Researcher: The target is the BRCT domain of DNA ligase from Magnetococcus marinus: AAEQPLSGLSVVLTGTLAGLTREAAAVRLEGLGAKVVASVSGKTGCLVCGESAGSKLAKAQKAGVPVLDEAALEGLFRGEIPPEIQARMQ

The starting design is a 90-residue minibinder: SNLSPGQRMEKHFLDQVRLRLGKKIFFAFIKKHSKVIPESDIREFVRKANAAENADQLENVMDEFQGRFDDKISEEAIEELLQAVIRLAQ

Predicted structure:
């Protein structure tokens, strides 16, 4: 539906976000229809990577999972979905 | 929003209680899985978790733990751990 623009998207959050807590980011993403999950897999739509990211960044890069910074996360909040991520929402 | 000095002290106290509970959950998880975690790694993660000063820092330690032991501890178990701790920090 229009109010669930991120429906079908799974998101992993890692690292420290400057503008909001990871919990606040998860709530906002879930409100837009995304599923926030803890583990990076081949089915993960994207990894949102704040400061001090660790092994999840390496795993995402190896698996070809798109990596977003905090600015791109703000884009997701506005419904701005990069094409490589949209293809993974299926 | 703008909290009074007394409200800011109460919020900080509650955040610290939640952080301590999150550490207890993580330590119990480490103990439950201690047979597959080398002793030096147990000491390392207990030390890192004890050093965490807020929920985001604790969650980053748990992200590192996940990356190191995702081949020895089920993805489902680790996801349940992470979600339990994240929900406490609300």
């Amino acid at each position: 539906a229009a109010e669930q623009p991120l429906s079908g998207l799974s998101v992993v959050l890692t690292g420290t976000l400057a503008g909001l807590t990871r919990e606040a980011a998860a709530v906002r993403l879930e409100g837009l229809g995304a599923k926030v999950v803890a583990s990076v897999s081949g089915k993960t739509g994207c990894l949102v990577c704040g400061e001090s990211a660790g092994s999840k960044l390496a795993k995402a890069q190896k698996a070809g999972v798109p990596v977003l910074d905090e600015a791109a996360l703000e884009g997701l909040f506005r419904g701005e979905i990069p094409p490589e991520i949209q293809a993974r929402m299926q | 929003s703008n909290l009074s000095p007394g409200q800011r002290m109460e919020k900080h106290f509650l955040d610290q209680v939640r952080l301590r509970l999150g550490k207890k959950i993580f330590f119990a998880f480490i103990k439950k899985h201690s047979k597959v975690i080398p002793e030096s790694d147990i000491r390392e993660f207990v030390r890192k978790a004890n050093a965490a000063e807020n929920a985001d820092q604790l969650e980053n330690v748990m992200d590192e733990f996940q990356g190191r032991f995702d081949d020895k501890i089920s993805e489902e178990a680790i996801e349940e751990l992470l979600q339990a701790v994240i929900r406490l920090a609300q």

What does the site look like?

Modeller: The target offers positive charges at Arg22, Lys56 and Lys59 and negative ones at Glu23 and Glu30, all on helices. Its strands contribute Thr14 and Val37, and its loops carry small residues such as Gly15, Thr16, Ala38 and Ser39. All structures and effects described here are predictions from models, with no experimental test behind them.

Researcher: What does Asp63→Glu + Gln90→Tyr do to the binder?

Modeller: Predicted binding is essentially unchanged, so the start remains the incumbent, our best design so far. Position 63 in helix 3 keeps its charge on a longer side chain, and the chain's end gains a ring. Neither design can be placed reliably on the target, so there are no contacts to compare.

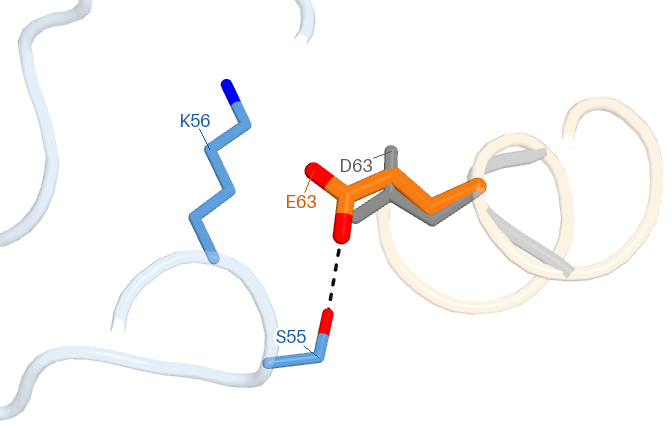
Asp63→Glu near target Ser55 and Lys56, with the old binder laid onto the new pose, the old side chain gray, the new one orange and target residues blue. In every panel, a dashed line is a polar contact in that particular model; only those that persist from model to model count as bonds in the text.

Researcher: And Asn60→Ser + Gln83→Leu?

Modeller: This mutant is predicted to bind worse and is dropped. It shortens a polar side chain in helix 3 and makes one in helix 4 hydrophobic. Its placement is also uncertain, so contacts cannot explain the decline.

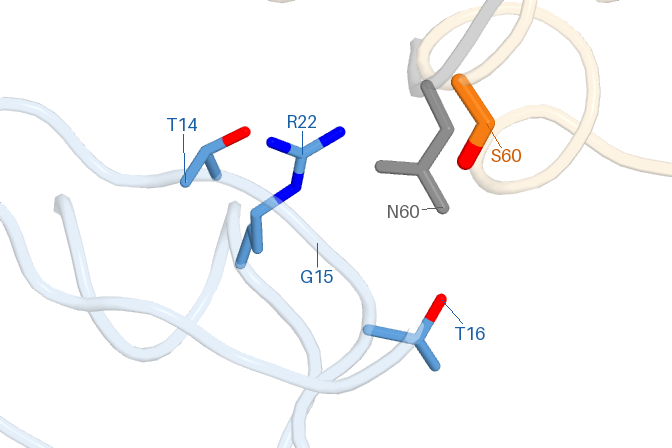
Asn60→Ser with target Thr14, Gly15, Thr16 and Arg22.

Researcher: What about Asn60→Ser + Leu82→Trp?

Modeller: Predicted affinity is lower, and the start stays. Here the serine comes with a bulky ring in helix 4, again without a dependable pose. Suspicion falls on the shared loss of Asn60, but neither mutant isolates it.

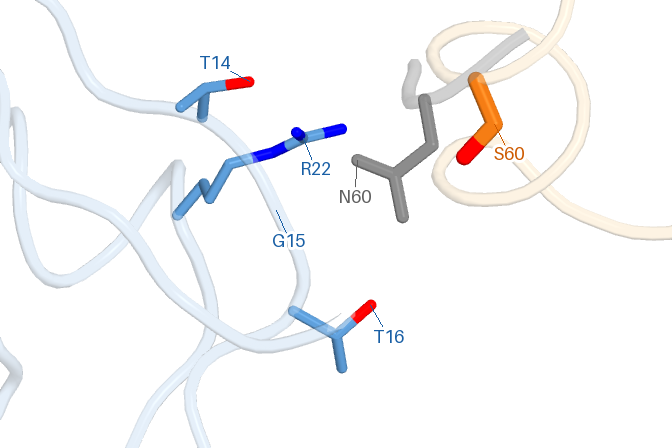
Asn60→Ser in this pairing, beside target Thr14, Gly15, Thr16 and Arg22.

Researcher: How does Glu59→Tyr + Asp70→Glu fare?

Modeller: Predicted binding is improved, and this becomes the incumbent. The binder now has a well-defined pose. Its Tyr59, in helix 3, lies against target Arg22 and Glu23 and hydrogen-bonds to the latter, while its loop residue Glu70 forms a salt bridge with target Lys59. Removing an acid near Glu23 may relieve repulsion, and lengthening the other may help it reach the lysine, but their contributions cannot be separated.

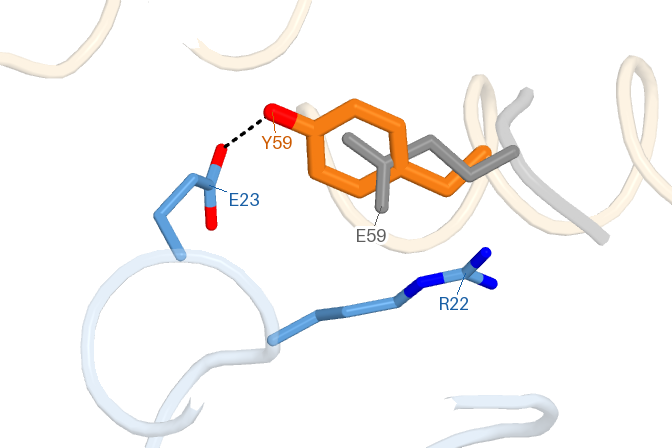
Glu59→Tyr with target Arg22 and Glu23.

Researcher: On that background, what happens with Asp63→Ile?

Modeller: The modelled interaction gets much weaker. In the incumbent, Asp63 hydrogen-bonds to target Thr14, forms salt bridges with target Arg22 and Lys56, and rests against that lysine. Isoleucine offers neither charge nor side-chain hydrogen bonding, and the pose becomes uncertain. The aspartate looks like an anchor, and it stays.

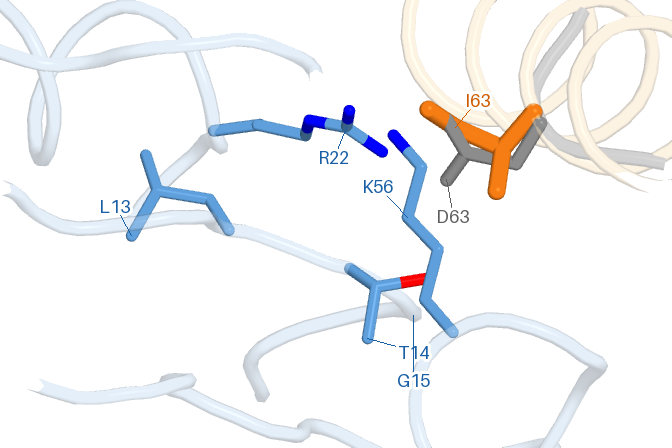
Asp63→Ile, with the mutant laid onto the earlier design's pose, among target Thr14, Arg22 and Lys56.

Researcher: What about Gln66→Glu?

Modeller: Predicted binding is reduced, so the glutamine is kept. From helix 3, it hydrogen-bonds to the target's Ala38 backbone, Ser39 and Lys56, whereas the mutant has no reliable placement. Glutamate is similar in shape but cannot donate a hydrogen bond from its side chain, which may be what this spot requires.

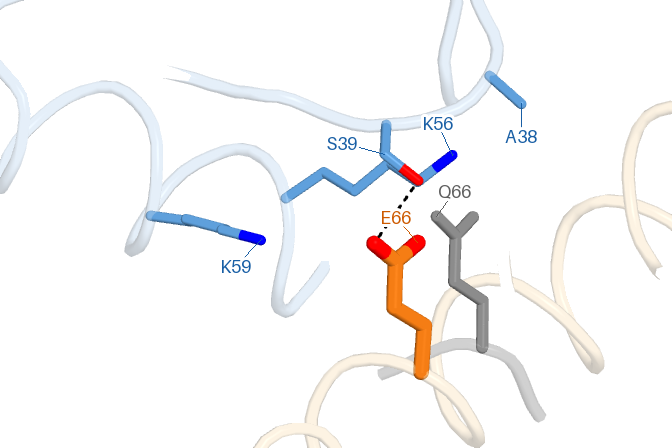
Gln66→Glu with target Ala38, Ser39, Lys56 and Lys59.

Researcher: And Gln66→Tyr?

Modeller: It is predicted to bind worse than the incumbent too. Tyrosine hydrogen-bonds to target Ser39 and leans on Ser39 and Lys56, but the hydrogen bonds to Lys56 and the Ala38 backbone disappear. Elsewhere, binder Glu75 gains a hydrogen bond to target Ser39, and binder Leu82 meets target Val37. These additions apparently cannot replace the compact amide's network, so Gln66 remains.

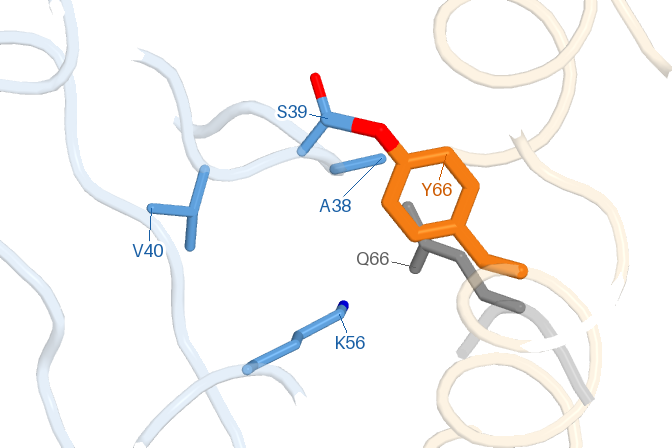
Gln66→Tyr beside target Ala38, Ser39, Val40 and Lys56.

Researcher: In helix 4, what does Glu79→Met do?

Modeller: Predicted affinity is lower, and the mutation is set aside. Glu79 sits against target Val37 and Ala38 and hydrogen-bonds to the Ala38 backbone. Methionine retains only the packing against Ala38, suggesting that a good hydrogen-bond acceptor serves this position better than extra hydrophobicity.

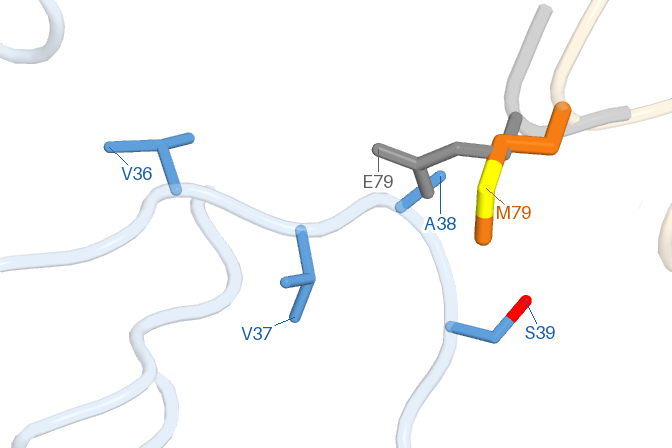
Glu79→Met with target Val36, Val37, Ala38 and Ser39.

Researcher: How about Leu82→Tyr?

Modeller: The modelled interaction gets much stronger, making this the incumbent. Like leucine, the tyrosine in helix 4 contacts target Ala38, and it adds a hydrogen bond to target Lys56, while binder Glu79 loses its packing against Ala38. The flat ring may fill this space better than a branched side chain. Ring and hydroxyl arrive together, though, so the new hydrogen bond need not be the cause.

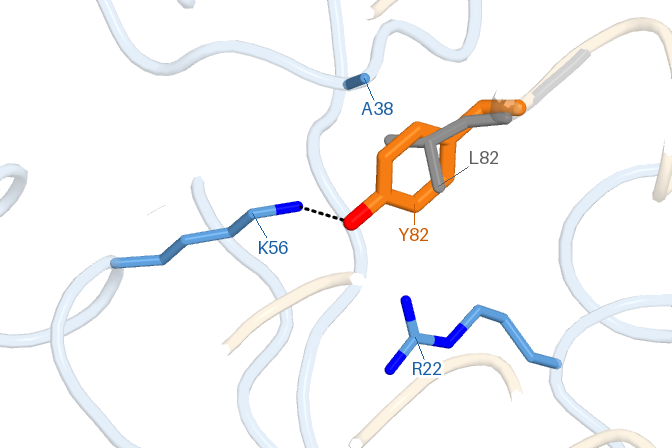
Leu82→Tyr with target Arg22, Ala38 and Lys56.

Researcher: With Tyr82 in place, what does Gln66→Glu give?

Modeller: Predicted binding is again reduced, and Gln66 stays. This time the pose holds: glutamate keeps the hydrogen bond to target Ser39 but loses those to Lys56 and the Ala38 backbone. That supports a need for the amide, even where a nearby lysine might seem to invite an acid.

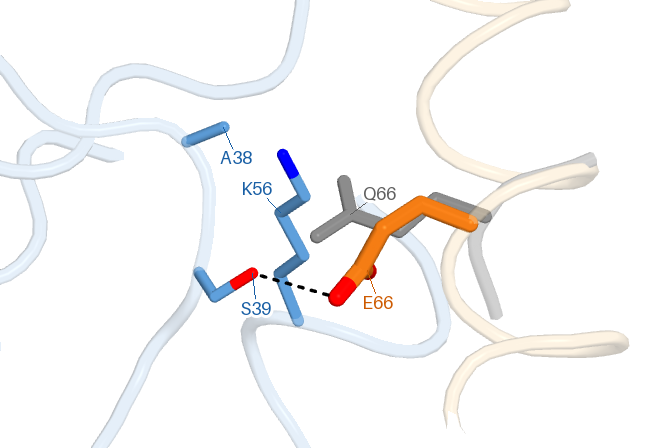
Gln66→Glu near target Ala38, Ser39 and Lys56.

Researcher: And Asp63→Thr?

Modeller: Predicted affinity is far lower, so the incumbent stands. Aspartate's links to target Thr14, Arg22 and Lys56 give way to an uncertain pose. Threonine is small and polar, but like isoleucine it is uncharged and branches close to the backbone. Losing the carboxylate between those basic residues is the likeliest common cause.

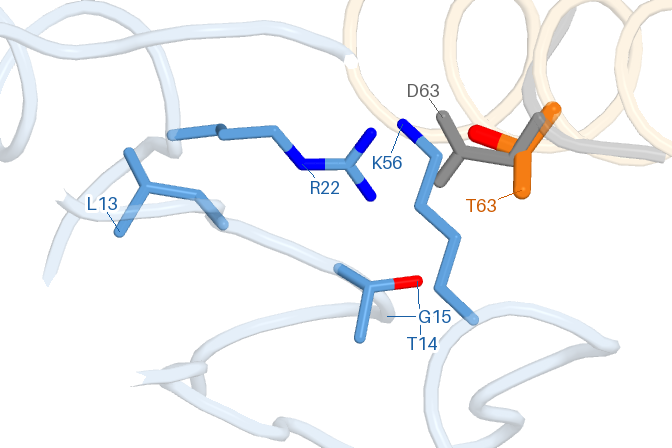
Asp63→Thr among target Leu13, Thr14, Gly15, Arg22 and Lys56.

Researcher: What comes of Ile78→Phe + Ile86→Arg?

Modeller: The mutant is predicted to bind better, and both helix 4 mutations are carried forward. Position 78 only grazes target Ala38 with either side chain. Position 86 goes from nonpolar contact with target Glu23 to salt bridges with Glu23 and Glu30. Binder Asp56 also gains packing against target Arg22, as does binder Glu70 against target Lys59. Matching the acidic patch is a plausible explanation, although no mutant separates the arginine from the phenylalanine.

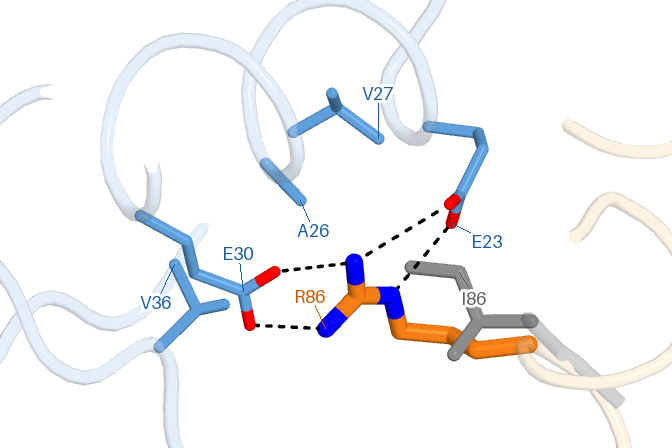
Ile86→Arg with target Glu23, Ala26, Val27, Glu30 and Val36.

Researcher: What about Gln7→Glu + Glu75→Pro?

Modeller: Predicted binding is about the same, and neither is adopted. Position 7, in helix 1, makes no lasting contact with the target before or after. In helix 4, Glu75 rests against target Ser39, while proline only brushes it, so that packing seems to matter little.

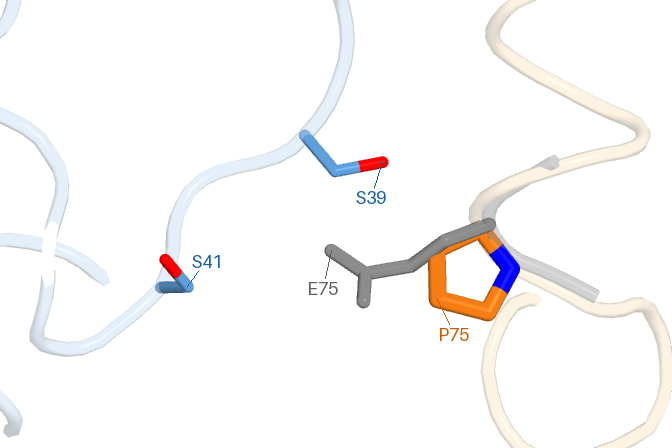
Glu75→Pro with target Ser39 and Ser41.

Researcher: And Lys24→Ala + Glu75→Pro?

Modeller: The modelled interaction is about as strong as the incumbent's, which stays. Neither lysine nor alanine at position 24 in helix 1 engages the target consistently, and proline again loosens the contact with target Ser39. It may be tolerated because it lies near the start of helix 4, where proline disrupts less.

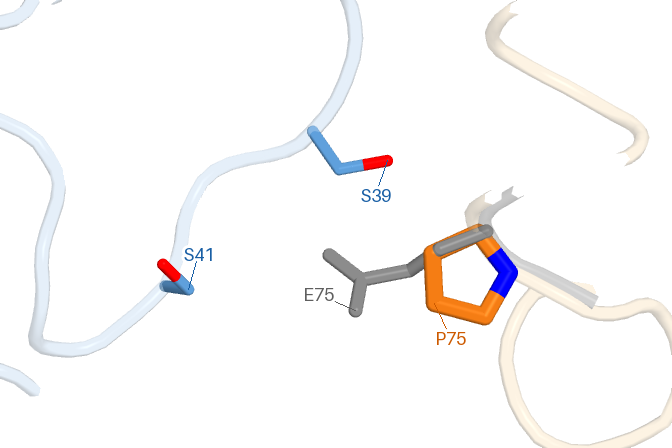
Glu75→Pro in this pairing, near target Ser39 and Ser41.

Researcher: What does Ala89→Asn do?

Modeller: It leaves predicted affinity roughly level, so alanine is retained. Either residue, late in helix 4, touches target Glu23. Binder Gln90 gains a hydrogen bond to that glutamate, but such a bond at the chain's end may offer little over bonding to water.

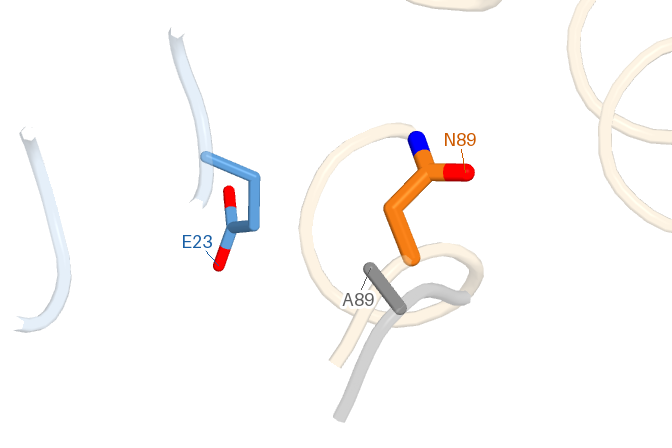
Ala89→Asn beside target Glu23.

Researcher: How does Glu75→Phe compare?

Modeller: Predicted binding is effectively unchanged, and Glu75 stays. The ring lies against target Ser39 as the glutamate does. With an acid, a proline and an aromatic all tolerated, this position appears to have little chemical preference.

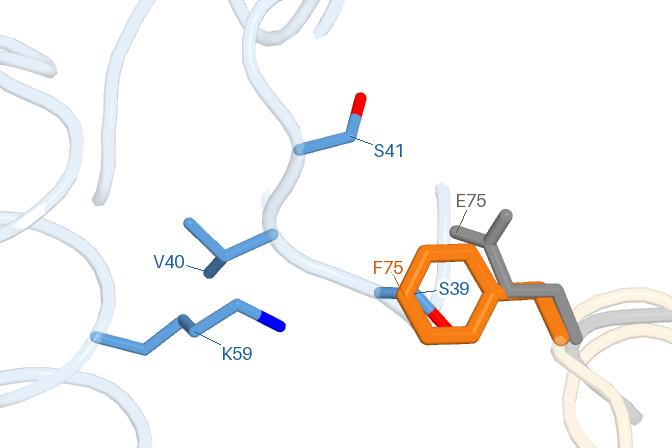
Glu75→Phe with target Ser39, Val40, Ser41 and Lys59.

Researcher: And Val85→Ile?

Modeller: The mutant is predicted to bind about equally well and is not taken up. Neither side chain at this helix 4 position keeps in contact with the target, so the extra carbon presumably adds nothing to the interface.

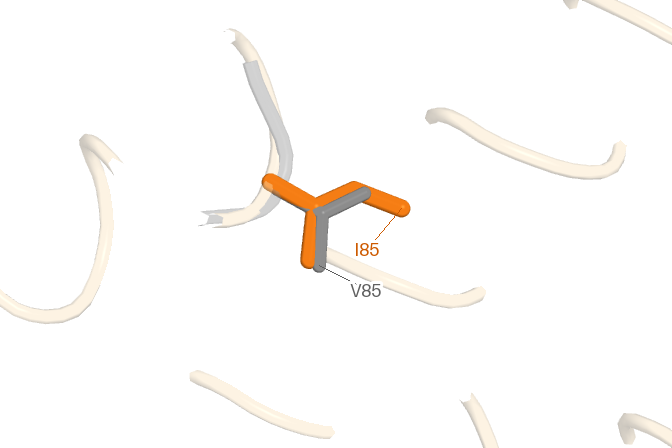
Val85→Ile, with no target residue close enough to be drawn.

Researcher: What happens with Tyr82→Phe?

Modeller: Predicted affinity holds about steady, and the incumbent keeps its tyrosine. Phenylalanine preserves the packing against target Ala38 but cannot hydrogen-bond to target Lys56. The hydroxyl therefore seems dispensable, and the large predicted gain over leucine probably comes from the aromatic ring.

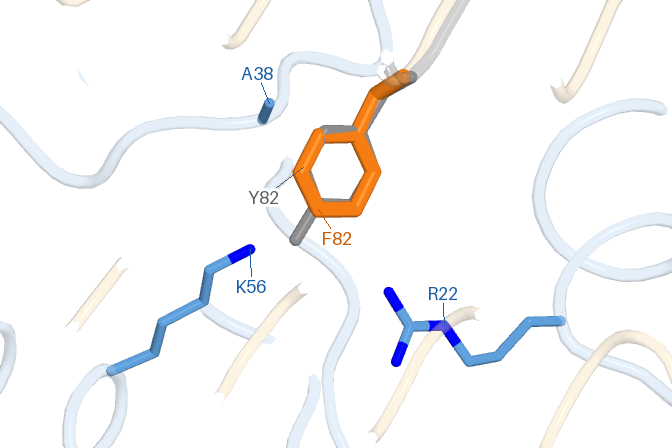
Tyr82→Phe with target Arg22, Ala38 and Lys56.

Researcher: Which design is best overall?

Modeller: It carries Glu59→Tyr + Asp70→Glu + Ile78→Phe + Leu82→Tyr + Ile86→Arg, has a confidently modelled interface, and is predicted to bind far better than the start. Its sequence is: SNLSPGQRMEKHFLDQVRLRLGKKIFFAFIKKHSKVIPESDIREFVRKANAAENADQLYNVMDEFQGRFEDKISEEAFEELYQAVRRLAQ

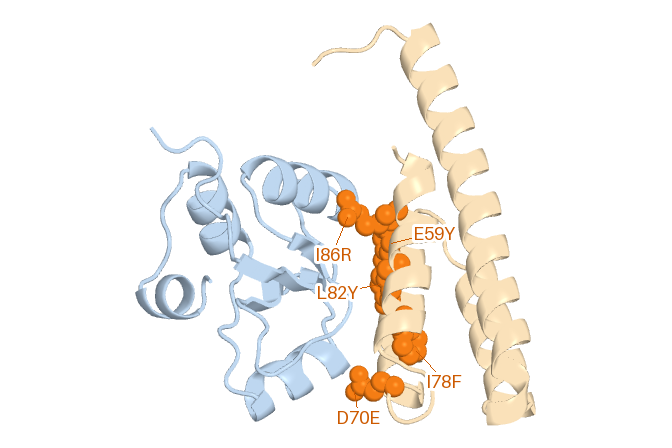
The whole final complex, with the target pale blue, the binder pale orange and side chains that differ from the start as orange spheres.

Researcher: So what does this target want from a binder?

Modeller: The predictions favor a largely polar face built from binder helices 3 and 4. The clearest requirements come from single mutations: aspartate at 63 to engage target Thr14, Arg22 and Lys56; glutamine at 66 for the target's Ala38 backbone, Ser39 and Lys56; glutamate at 79 to reach that same backbone; and tyrosine or phenylalanine at 82 against target Ala38. Tryptophan at 82 appears only in a double mutant with lower predicted affinity, so a larger ring has no support.

Paired mutations suggest matching the surrounding charges as well, with binder Tyr59 against target Arg22, binder Glu70 facing target Lys59, and binder Arg86 spanning target Glu23 and Glu30. Binder Asn60 also seems worth keeping, since in the final model it hydrogen-bonds to the target's Gly15 backbone, Thr16 and Arg22.

Above all, the predictions argue against trading the binder's Asp63 for an uncharged residue such as isoleucine or threonine. They also disfavor glutamate or tyrosine at 66 and methionine at 79. Binder positions 7, 24, 75, 85 and 89 tolerate the mutations tried, with little predicted gain or loss.